Interviewer: What surface does the antibody cover?

Designer: A helical face of a MerR family transcriptional regulator from Micrococcales, rich in acidic side chains interspersed with arginines. Every structure and binding effect here is a computer prediction, with nothing measured.

Interviewer: Here is the target, possibly one domain of the protein: MEPTDDREGTMHIGAVAERTALSLRTLRHYDEIGLVSPSERSSGGFRLYTEADVERILLIRRMKPLDYSLQQMRELLEVTDAISGPGSSDAARDRLREFAQEAAERREALERKVAMADEFLARLRELTGPDGG

And here is the starting Fv: VH: EVQLQESGPGLVQPSQSLSITCTVSGFSLKYYNIHWVRQSPGKGLEWLGVIWADGDTAYNAAFISRLSISKDNSKSQVFFKMNSLQTNDTAIYFCVRLAGAVDYTSYWGQGTLVTVSA VL: DVLMTQTPLSLPVSLGDQASISCRSSQTLKSISGNIYLEWYLQKPGQSPKLLIYKVSNRASGVPDRFSGSGSGTDFTLKISRVEAADLGVYYCFQSSDYPRTFGGGTKLEIK

Here is the predicted structure of the unmutated complex.
Amino acid sequence: MEPTDDREGTMHIGAVAERTALSLRTLRHYDEIGLVSPSERSSGGFRLYTEADVERILLIRRMKPLDYSLQQMRELLEVTDAISGPGSSDAARDRLREFAQEAAERREALERKVAMADEFLARLRELTGPDGG
Amino acid sequence: EVQLQESGPGLVQPSQSLSITCTVSGFSLKYYNIHWVRQSPGKGLEWLGVIWADGDTAYNAAFISRLSISKDNSKSQVFFKMNSLQTNDTAIYFCVRLAGAVDYTSYWGQGTLVTVSA
Amino acid sequence: DVLMTQTPLSLPVSLGDQASISCRSSQTLKSISGNIYLEWYLQKPGQSPKLLIYKVSNRASGVPDRFSGSGSGTDFTLKISRVEAADLGVYYCFQSSDYPRTFGGGTKLEIK
């Protein structure tokens, strides 16, 4: 009897798409550009993703609204892998801290944009009121 | 635009303390780390320490017993204090926003010369 | 402490020459999945250092392509393909992979 199928604890790209709410095209693209690749391949060459692979995809998905570049996304994944692995280092923790600081600044910038949009909507309501009619 | 500027005493006598203020503009100390570096003829550039955005500090072990860094985010100021100066502490002192994992630019103050002489 | 040793200490050149500056670390610089946090700075007379190269080989914004960095392990090199007057000054390597963060001793690029 062969060892357990490497599909135990893995999933095919269709299941990943449903779980991450991403298209098959997006997931293949992430693999093609080397951003997130499936950890394993079946004997027929099909992509097999682990739970760790899915968590990496979900992390990238959260970075998209903050307008990070592909290079920055790769570096964050590398840093988080280094922290999660054996022999984590002070350098990796420092880099993660730097990412967290920068993300907080980007989040605050988005908050300012939301506030500006709210002011704009309030002004439109004034202009479309019954007296403006 | 990002700017950093050091203000220090110029001349200090041996055994006394050094205080330097770094004033920043164009960014918030709430989100960025400030490093301190000095430059001397004998030892070139030396990294002294950092204050992180959250206020935590790390120091070069050679200086840890006599160096403290603090800040006031609302004033956009970082404070450098070093005790027990000797003549070999004569150097130009810089505050620096170093390149990091996300920001690939480095911003240096103009530096302030500190001379330690009897 | 990671000691960063630069050679040569002084590098006289003619304008238009190629220049090559070496930086050797006393131990392998720690990496994060292949990223080595090794930088090169240029300090022109009377100025503060300015970043030229980050992560061994990436040019900082505005840095001309005649500057290139390379290396791995303990050995790192900065090359300038055609030296211009604006390139004169002192070059420093810098590592931020280990504490304390350390600079090389500097290489003065000057006219023959």
């Amino acid at each position: 009897m062969e060892p357990t199928d490497d599909r135990e604890g893995t999933m095919h790209i269709g299941a990943v798409a449903e779980r991450t709410a991403l298209s098959l095209r997006t997931l293949r693209h992430y693999d093609e550009i080397g951003l997130v690749s499936p950890s394993e391949r079946s004997s027929g060459g099909f992509r097999l993703y682990t739970e760790a692979d899915v968590e990496r995809i979900l992390l990238i998905r959260r970075m998209k609204p903050l307008d990070y570049s592909l290079q920055q996304m790769r570096e964050l994944l590398e840093v988080t892998d280094a922290i999660s692995g054996p022999g984590s280092s002070d350098a990796a923790r420092d880099r993660l801290r730097e990412f967290a600081q920068e993300a907080a600044e980007r989040r605050e910038a988005l908050e300012r944009k939301v506030a500006m949009a709210d002011e704009f909507l309030a002004r439109l309501r004034e202009l479309t009121g019954p007296d403006g009619g | 635009e990002v700017q950093l500027q050091e203000s220090g005493p110029g001349l200090v006598q041996p055994s006394q303390s050094l205080s330097i203020t770094c004033t920043v503009s164009g960014f918030s100390l709430k989100y960025y780390n400030i490093h301190w570096v000095r430059q001397s003829p004998g030892k070139g550039l030396e990294w002294l320490g950092v204050i992180w955005a959250d206020g935590d500090t790390a120091y070069n072990a050679a200086f840890i017993s006599r160096l403290s860094i603090s800040k006031d985010n609302s004033k956009s100021q970082v404070f450098f204090k070093m005790n027990s100066l000797q003549t070999n502490d004569t150097a130009i002192y810089f505050c620096v926003r170093l390149a990091g994992a996300v920001d690939y630019t480095s911003y240096w103050g103009q530096g302030t010369l500190v001379t330690v002489s009897a | 402490d990671v000691l960063m040793t630069q050679t040569p200490l002084s590098l006289p050149v003619s304008l238009g020459d190629q220049a090559s500056i070496s930086c050797r670390s006393s131990q392998t610089l720690k990496s994060i999945s292949g990223n080595i946090y090794l930088e090169w700075y240029l300090q022109k007379p009377g100025q503060s250092p300015k970043l030229l190269i980050y992560k061994v080989s990436n040019r900082a914004s505005g840095v001309p392509d005649r500057f290139s960095g390379s290396g791995s392990g303990t050995d790192f090199t900065l090359k300038i393909s055609r030296v211009e007057a604006a390139d004169l000054g002192v070059y420093y390597c810098f590592q931020s992979s280990d504490y304390p963060r350390t600079f090389g001793g500097g290489t003065k690029l000057e006219i023959k």

Numbering runs sequentially along each chain. We'll label antibody residues heavy or light, so unlabelled ones are the target's. Each variant is built on the best design so far, the incumbent, and compared with it. What does heavy N33S do?

Designer: Predicted affinity is essentially unchanged. In CDR-H1, the shorter serine gives up the asparagine's hydrogen bond to Q101, but the backbone of heavy A53 gains one, which may compensate. The starting design stays.

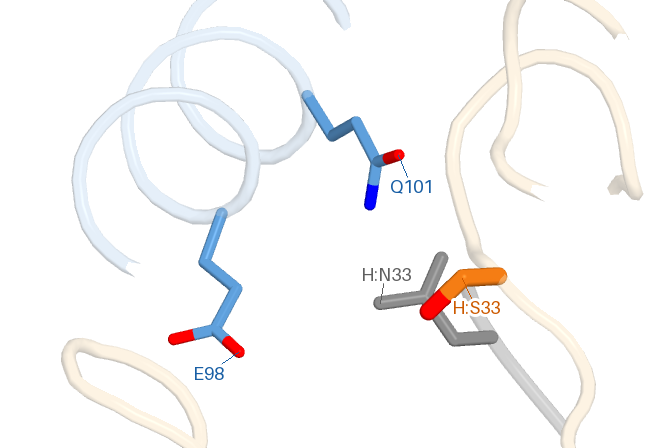
Heavy N33S near E98 and Q101, with the old side chain gray, the new one orange and target residues blue. Dashes in these pictures mark polar contacts in a single prediction; the text goes by what most predictions agree on, which may be fewer bonds.

Interviewer: And heavy D54H, in CDR-H2?

Designer: It is predicted to bind far worse. The aspartate forms a salt bridge with R97, whereas histidine is bulkier and lacks the negative charge. No reliable pose emerges, so the cause is uncertain.

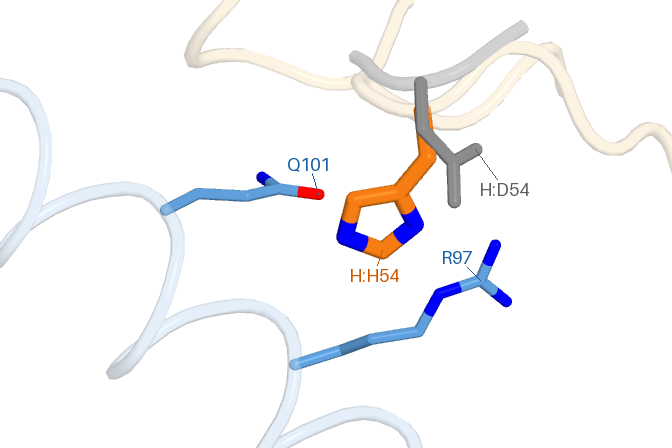
Heavy D54H overlaid on the earlier pose, with R97 and Q101.

Interviewer: What about light S96E, in CDR-L3?

Designer: The model finds it much less likely to bind. Serine hydrogen-bonds to R95 through both backbone and side chain. Glutamate could pair with arginine in principle, but may be too long for this spot. Without a dependable pose, that remains a guess.

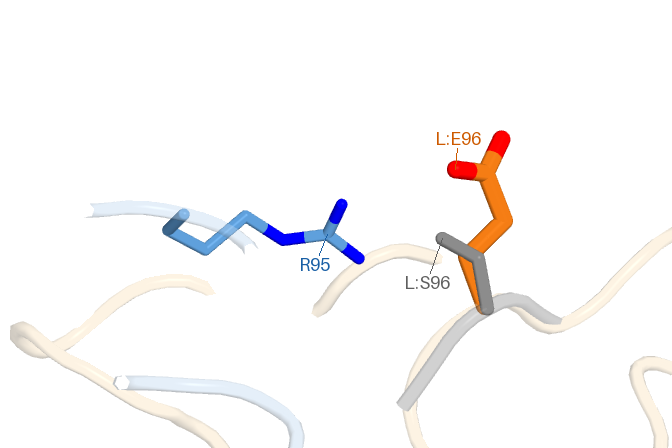
Light S96E overlaid on the earlier pose, beside R95.

Interviewer: How does heavy N33Q + heavy W52L fare?

Designer: The pair is predicted to weaken binding. Glutamine keeps the hydrogen bond to Q101, but leucine only grazes R97, where tryptophan lies against both D94 and R97. The salt bridges from heavy D54 and heavy D56 to R97 also vanish. The broad ring may organize this patch, though neither change is tested alone.

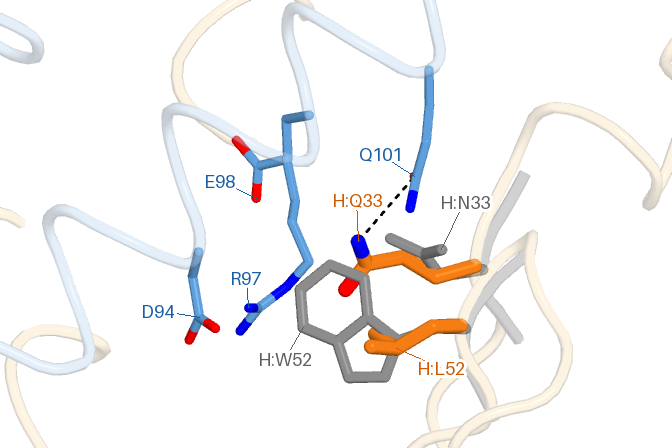
Heavy N33Q + heavy W52L, with D94, R97, E98 and Q101.

Interviewer: Light Y54W, in the framework?

Designer: It is level with the incumbent by the score. Either ring only brushes Q71, so the larger one seems to add nothing.

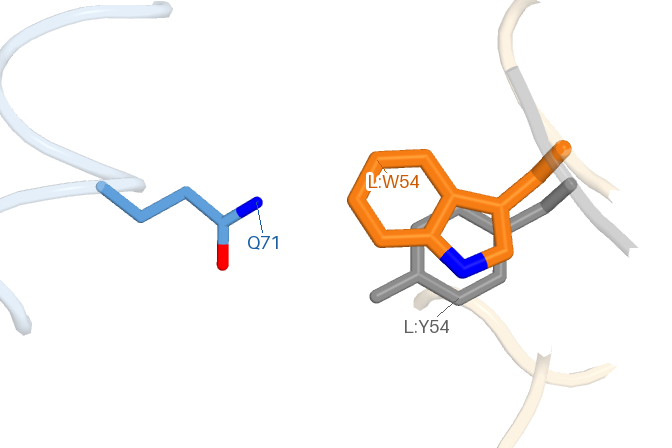
Light Y54W beside Q71.

Interviewer: What happens with heavy G100R, in CDR-H3?

Designer: Predicted affinity increases, and this becomes the incumbent. Glycine hardly reaches E98. Arginine rests against it, hydrogen-bonds to Q101 and forms a salt bridge with E102. A long, positive side chain plausibly suits this acidic stretch, even though heavy Y31 loses its backbone hydrogen bond to Q101.

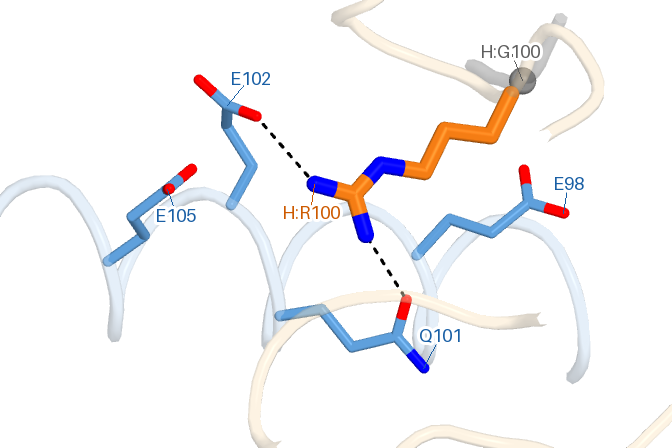
Heavy G100R among E98, Q101, E102 and E105.

Interviewer: And light Y99F, in CDR-L3?

Designer: It is predicted to weaken binding sharply. Tyrosine touches D94 and hydrogen-bonds to it, while phenylalanine lacks the hydroxyl. The model cannot place this variant with confidence, but the result suggests D94 needs a polar partner.

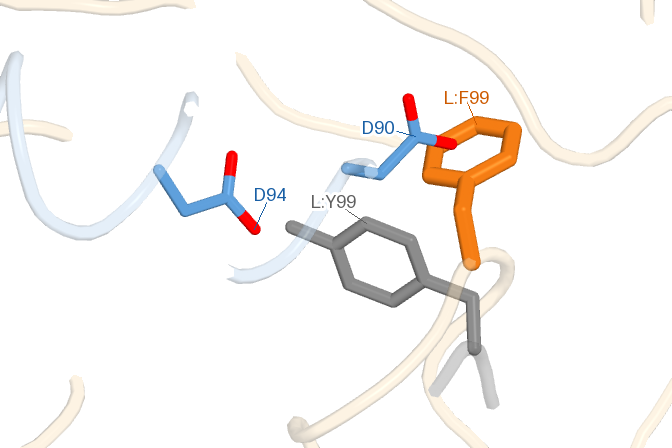
Light Y99F near D90 and D94.

Interviewer: What about light Y99R?

Designer: This variant is predicted to bind better and takes over as the incumbent. Arginine replaces the hydrogen bond with salt bridges to D90 and D94, which fits the idea that a donor matters more than a ring here. The pose also shifts, and heavy Y32 takes over from heavy Y31 in contacting A104 and hydrogen-bonding to E108.

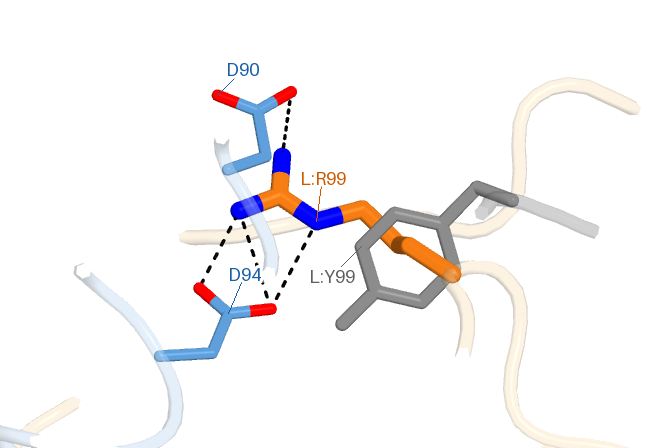
Light Y99R with D90 and D94.

Interviewer: Heavy Y32F + heavy V102Y?

Designer: Predicted binding holds about steady, so the incumbent stays. Phenylalanine still lies along Q101, A104, E105 and E108, without the tyrosine's hydrogen bonds. In CDR-H3, valine's contacts with E105, R106 and A109 go, and the new tyrosine finds no stable partner. Gains elsewhere, such as heavy Y104 against E105, may offset the losses.

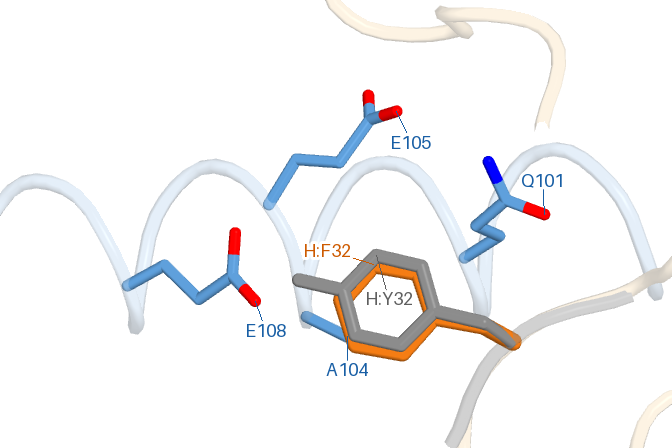
Heavy Y32F with Q101, A104, E105 and E108.

Interviewer: And heavy Y32R?

Designer: It is inferior by the score. Arginine makes a salt bridge with E105 but surrenders the ring's broad contact. The pose shifts, and heavy N33 and heavy L98 lose backbone hydrogen bonds to Q101. An aromatic surface seems more useful here than a charge.

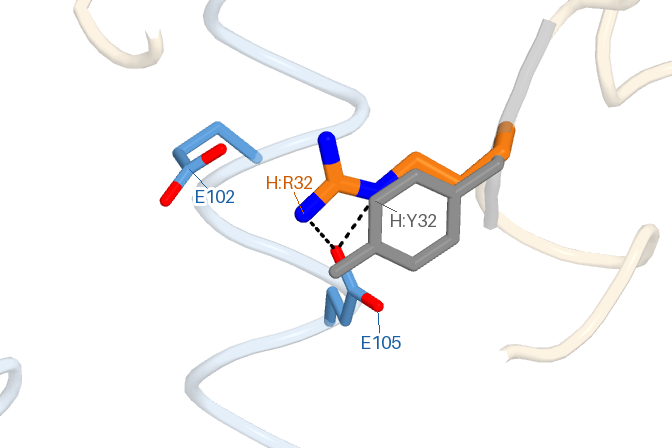
Heavy Y32R near E102 and E105, with the old binder overlaid on the new pose.

Interviewer: How about heavy V102I + light S33K?

Designer: Predicted affinity decreases. The binder moves, and isoleucine sits against Y68, Q72, F99 and E102, away from the valine's site. In CDR-L1, serine touches E75 and makes a backbone hydrogen bond to E78, whereas lysine merely rests on E78. Heavy Y32 also loses its hydrogen bond to E108. Either change could be responsible.

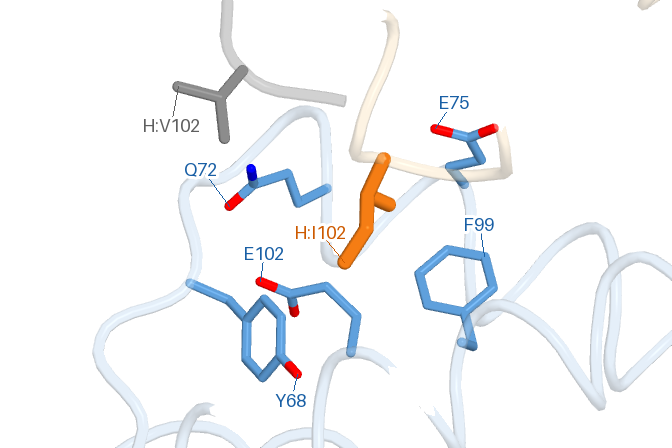
Heavy V102I with Y68, Q72, F99 and E102, the old binder overlaid on the new pose.

Interviewer: Light S33G?

Designer: The model rates it about as likely to bind as the incumbent. Glycine keeps only faint contact with E75 and E78, and light Y37 loses its hydrogen bond to E75. The serine side chain appears dispensable.

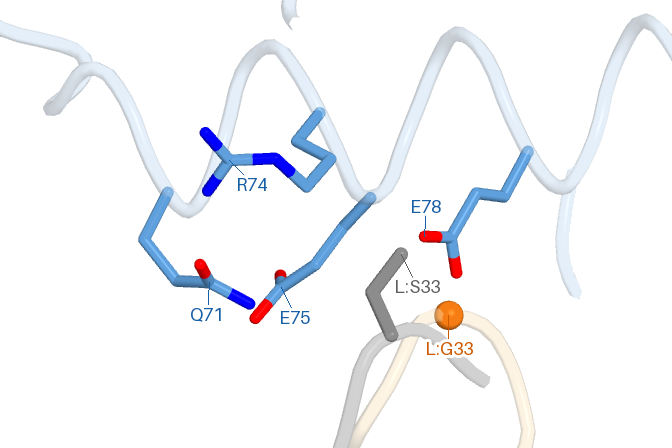
Light S33G near E75 and E78.

Interviewer: What does heavy D56N + light Y37D do?

Designer: Predicted affinity hardly moves. Asparagine stays against R97 without the salt bridge. In CDR-L1, aspartate makes no lasting contact, where tyrosine hydrogen-bonds to E75 and R95. The contacts don't explain why these losses cost so little.

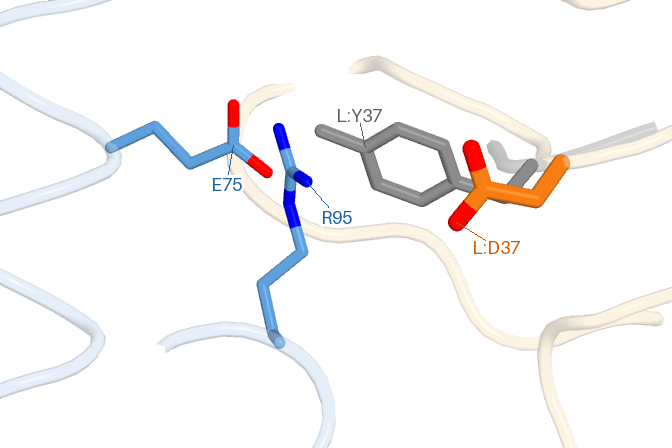
Light Y37D with E75 and R95.

Interviewer: And light I32V, in the same loop?

Designer: It is predicted to bind about equally well. Isoleucine touches E75, V79 and R95, while the smaller valine touches E78, so the exact fit here seems unimportant.

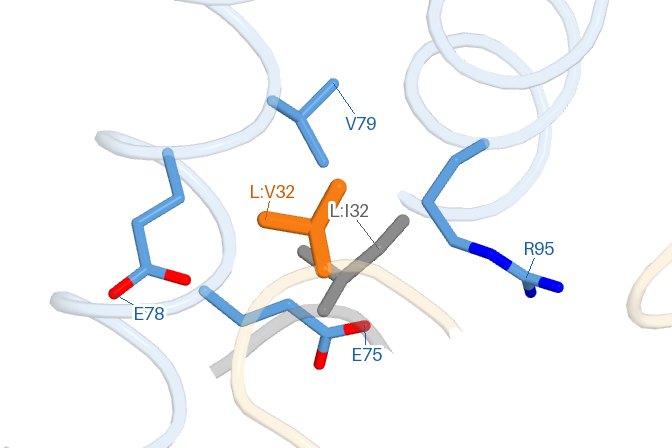
Light I32V among E75, E78, V79 and R95.

Interviewer: Heavy D54T + light S97T?

Designer: Together they are predicted to strengthen binding, and both are kept. The heavy threonine loses the salt bridge to R97 and has no consistent contact. The light one, like the serine before it, only skims A91. Heavy Y31 gains contact with A104 and heavy N33 with Q101, but other contacts go, so the cause is unclear and neither change can take the credit. The lost salt bridge alone now looks a poor explanation for the histidine result.

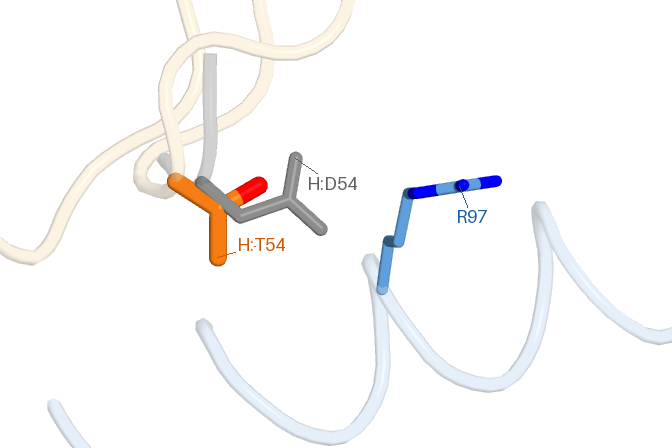
Heavy D54T beside R97.

Interviewer: And light S33N?

Designer: Predicted affinity decreases steeply. Serine rests on E75, whereas asparagine touches E78 and A82 and hydrogen-bonds to the E78 backbone. The pose shifts, costing heavy Y32 its hold on Q101 and E108, and heavy N33 its backbone hydrogen bond to Q101. Given the glycine and lysine variants, this position probably favors small residues.

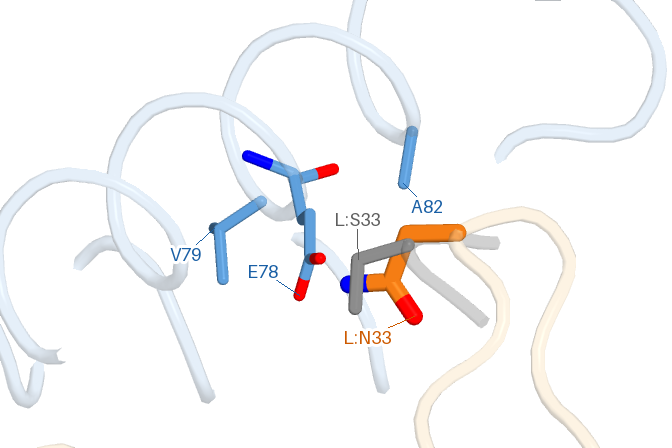
Light S33N with E78, V79 and A82, the old binder overlaid on the new pose.

Interviewer: Which design comes out best overall?

Designer: The one with heavy D54T + heavy G100R + light S97T + light Y99R. It is predicted to bind far better than the start, with a confidently modelled interface.

Its sequence is: VH: EVQLQESGPGLVQPSQSLSITCTVSGFSLKYYNIHWVRQSPGKGLEWLGVIWATGDTAYNAAFISRLSISKDNSKSQVFFKMNSLQTNDTAIYFCVRLARAVDYTSYWGQGTLVTVSA VL: DVLMTQTPLSLPVSLGDQASISCRSSQTLKSISGNIYLEWYLQKPGQSPKLLIYKVSNRASGVPDRFSGSGSGTDFTLKISRVEAADLGVYYCFQSTDRPRTFGGGTKLEIK

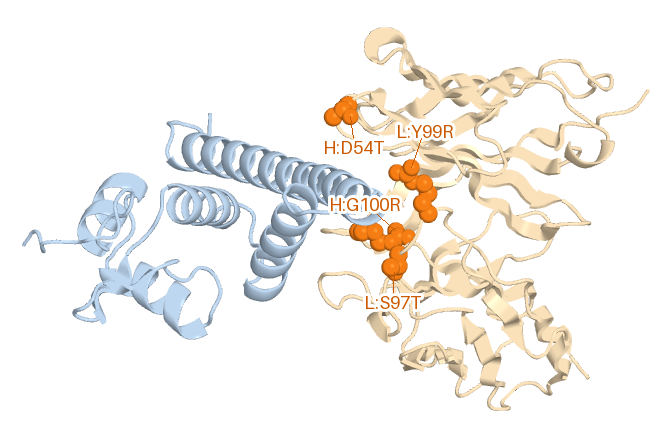
The final complex, target pale blue and binder pale orange, with changed side chains as orange spheres.

Interviewer: So what does this target want from a binder?

Designer: The predictions favor well-placed arginines against its acidic patches. Light R99 pairs with D90 and D94, and light R101 with E98. Heavy R100 ends up against E102, with a backbone hydrogen bond to E105. They also favor aromatic surfaces, heavy Y32 along Q101 and E105 and probably heavy W52 over D94, R97 and E98, while heavy N33 hydrogen-bonds to Q101. Small residues seem best at light 33 and light 96.

They disfavor histidine at heavy 54 and a purely nonpolar ring at light 99. Nor is matching charges enough: arginine at heavy 32 and glutamate at light 96 both have an opposite charge nearby, yet both lower predicted affinity.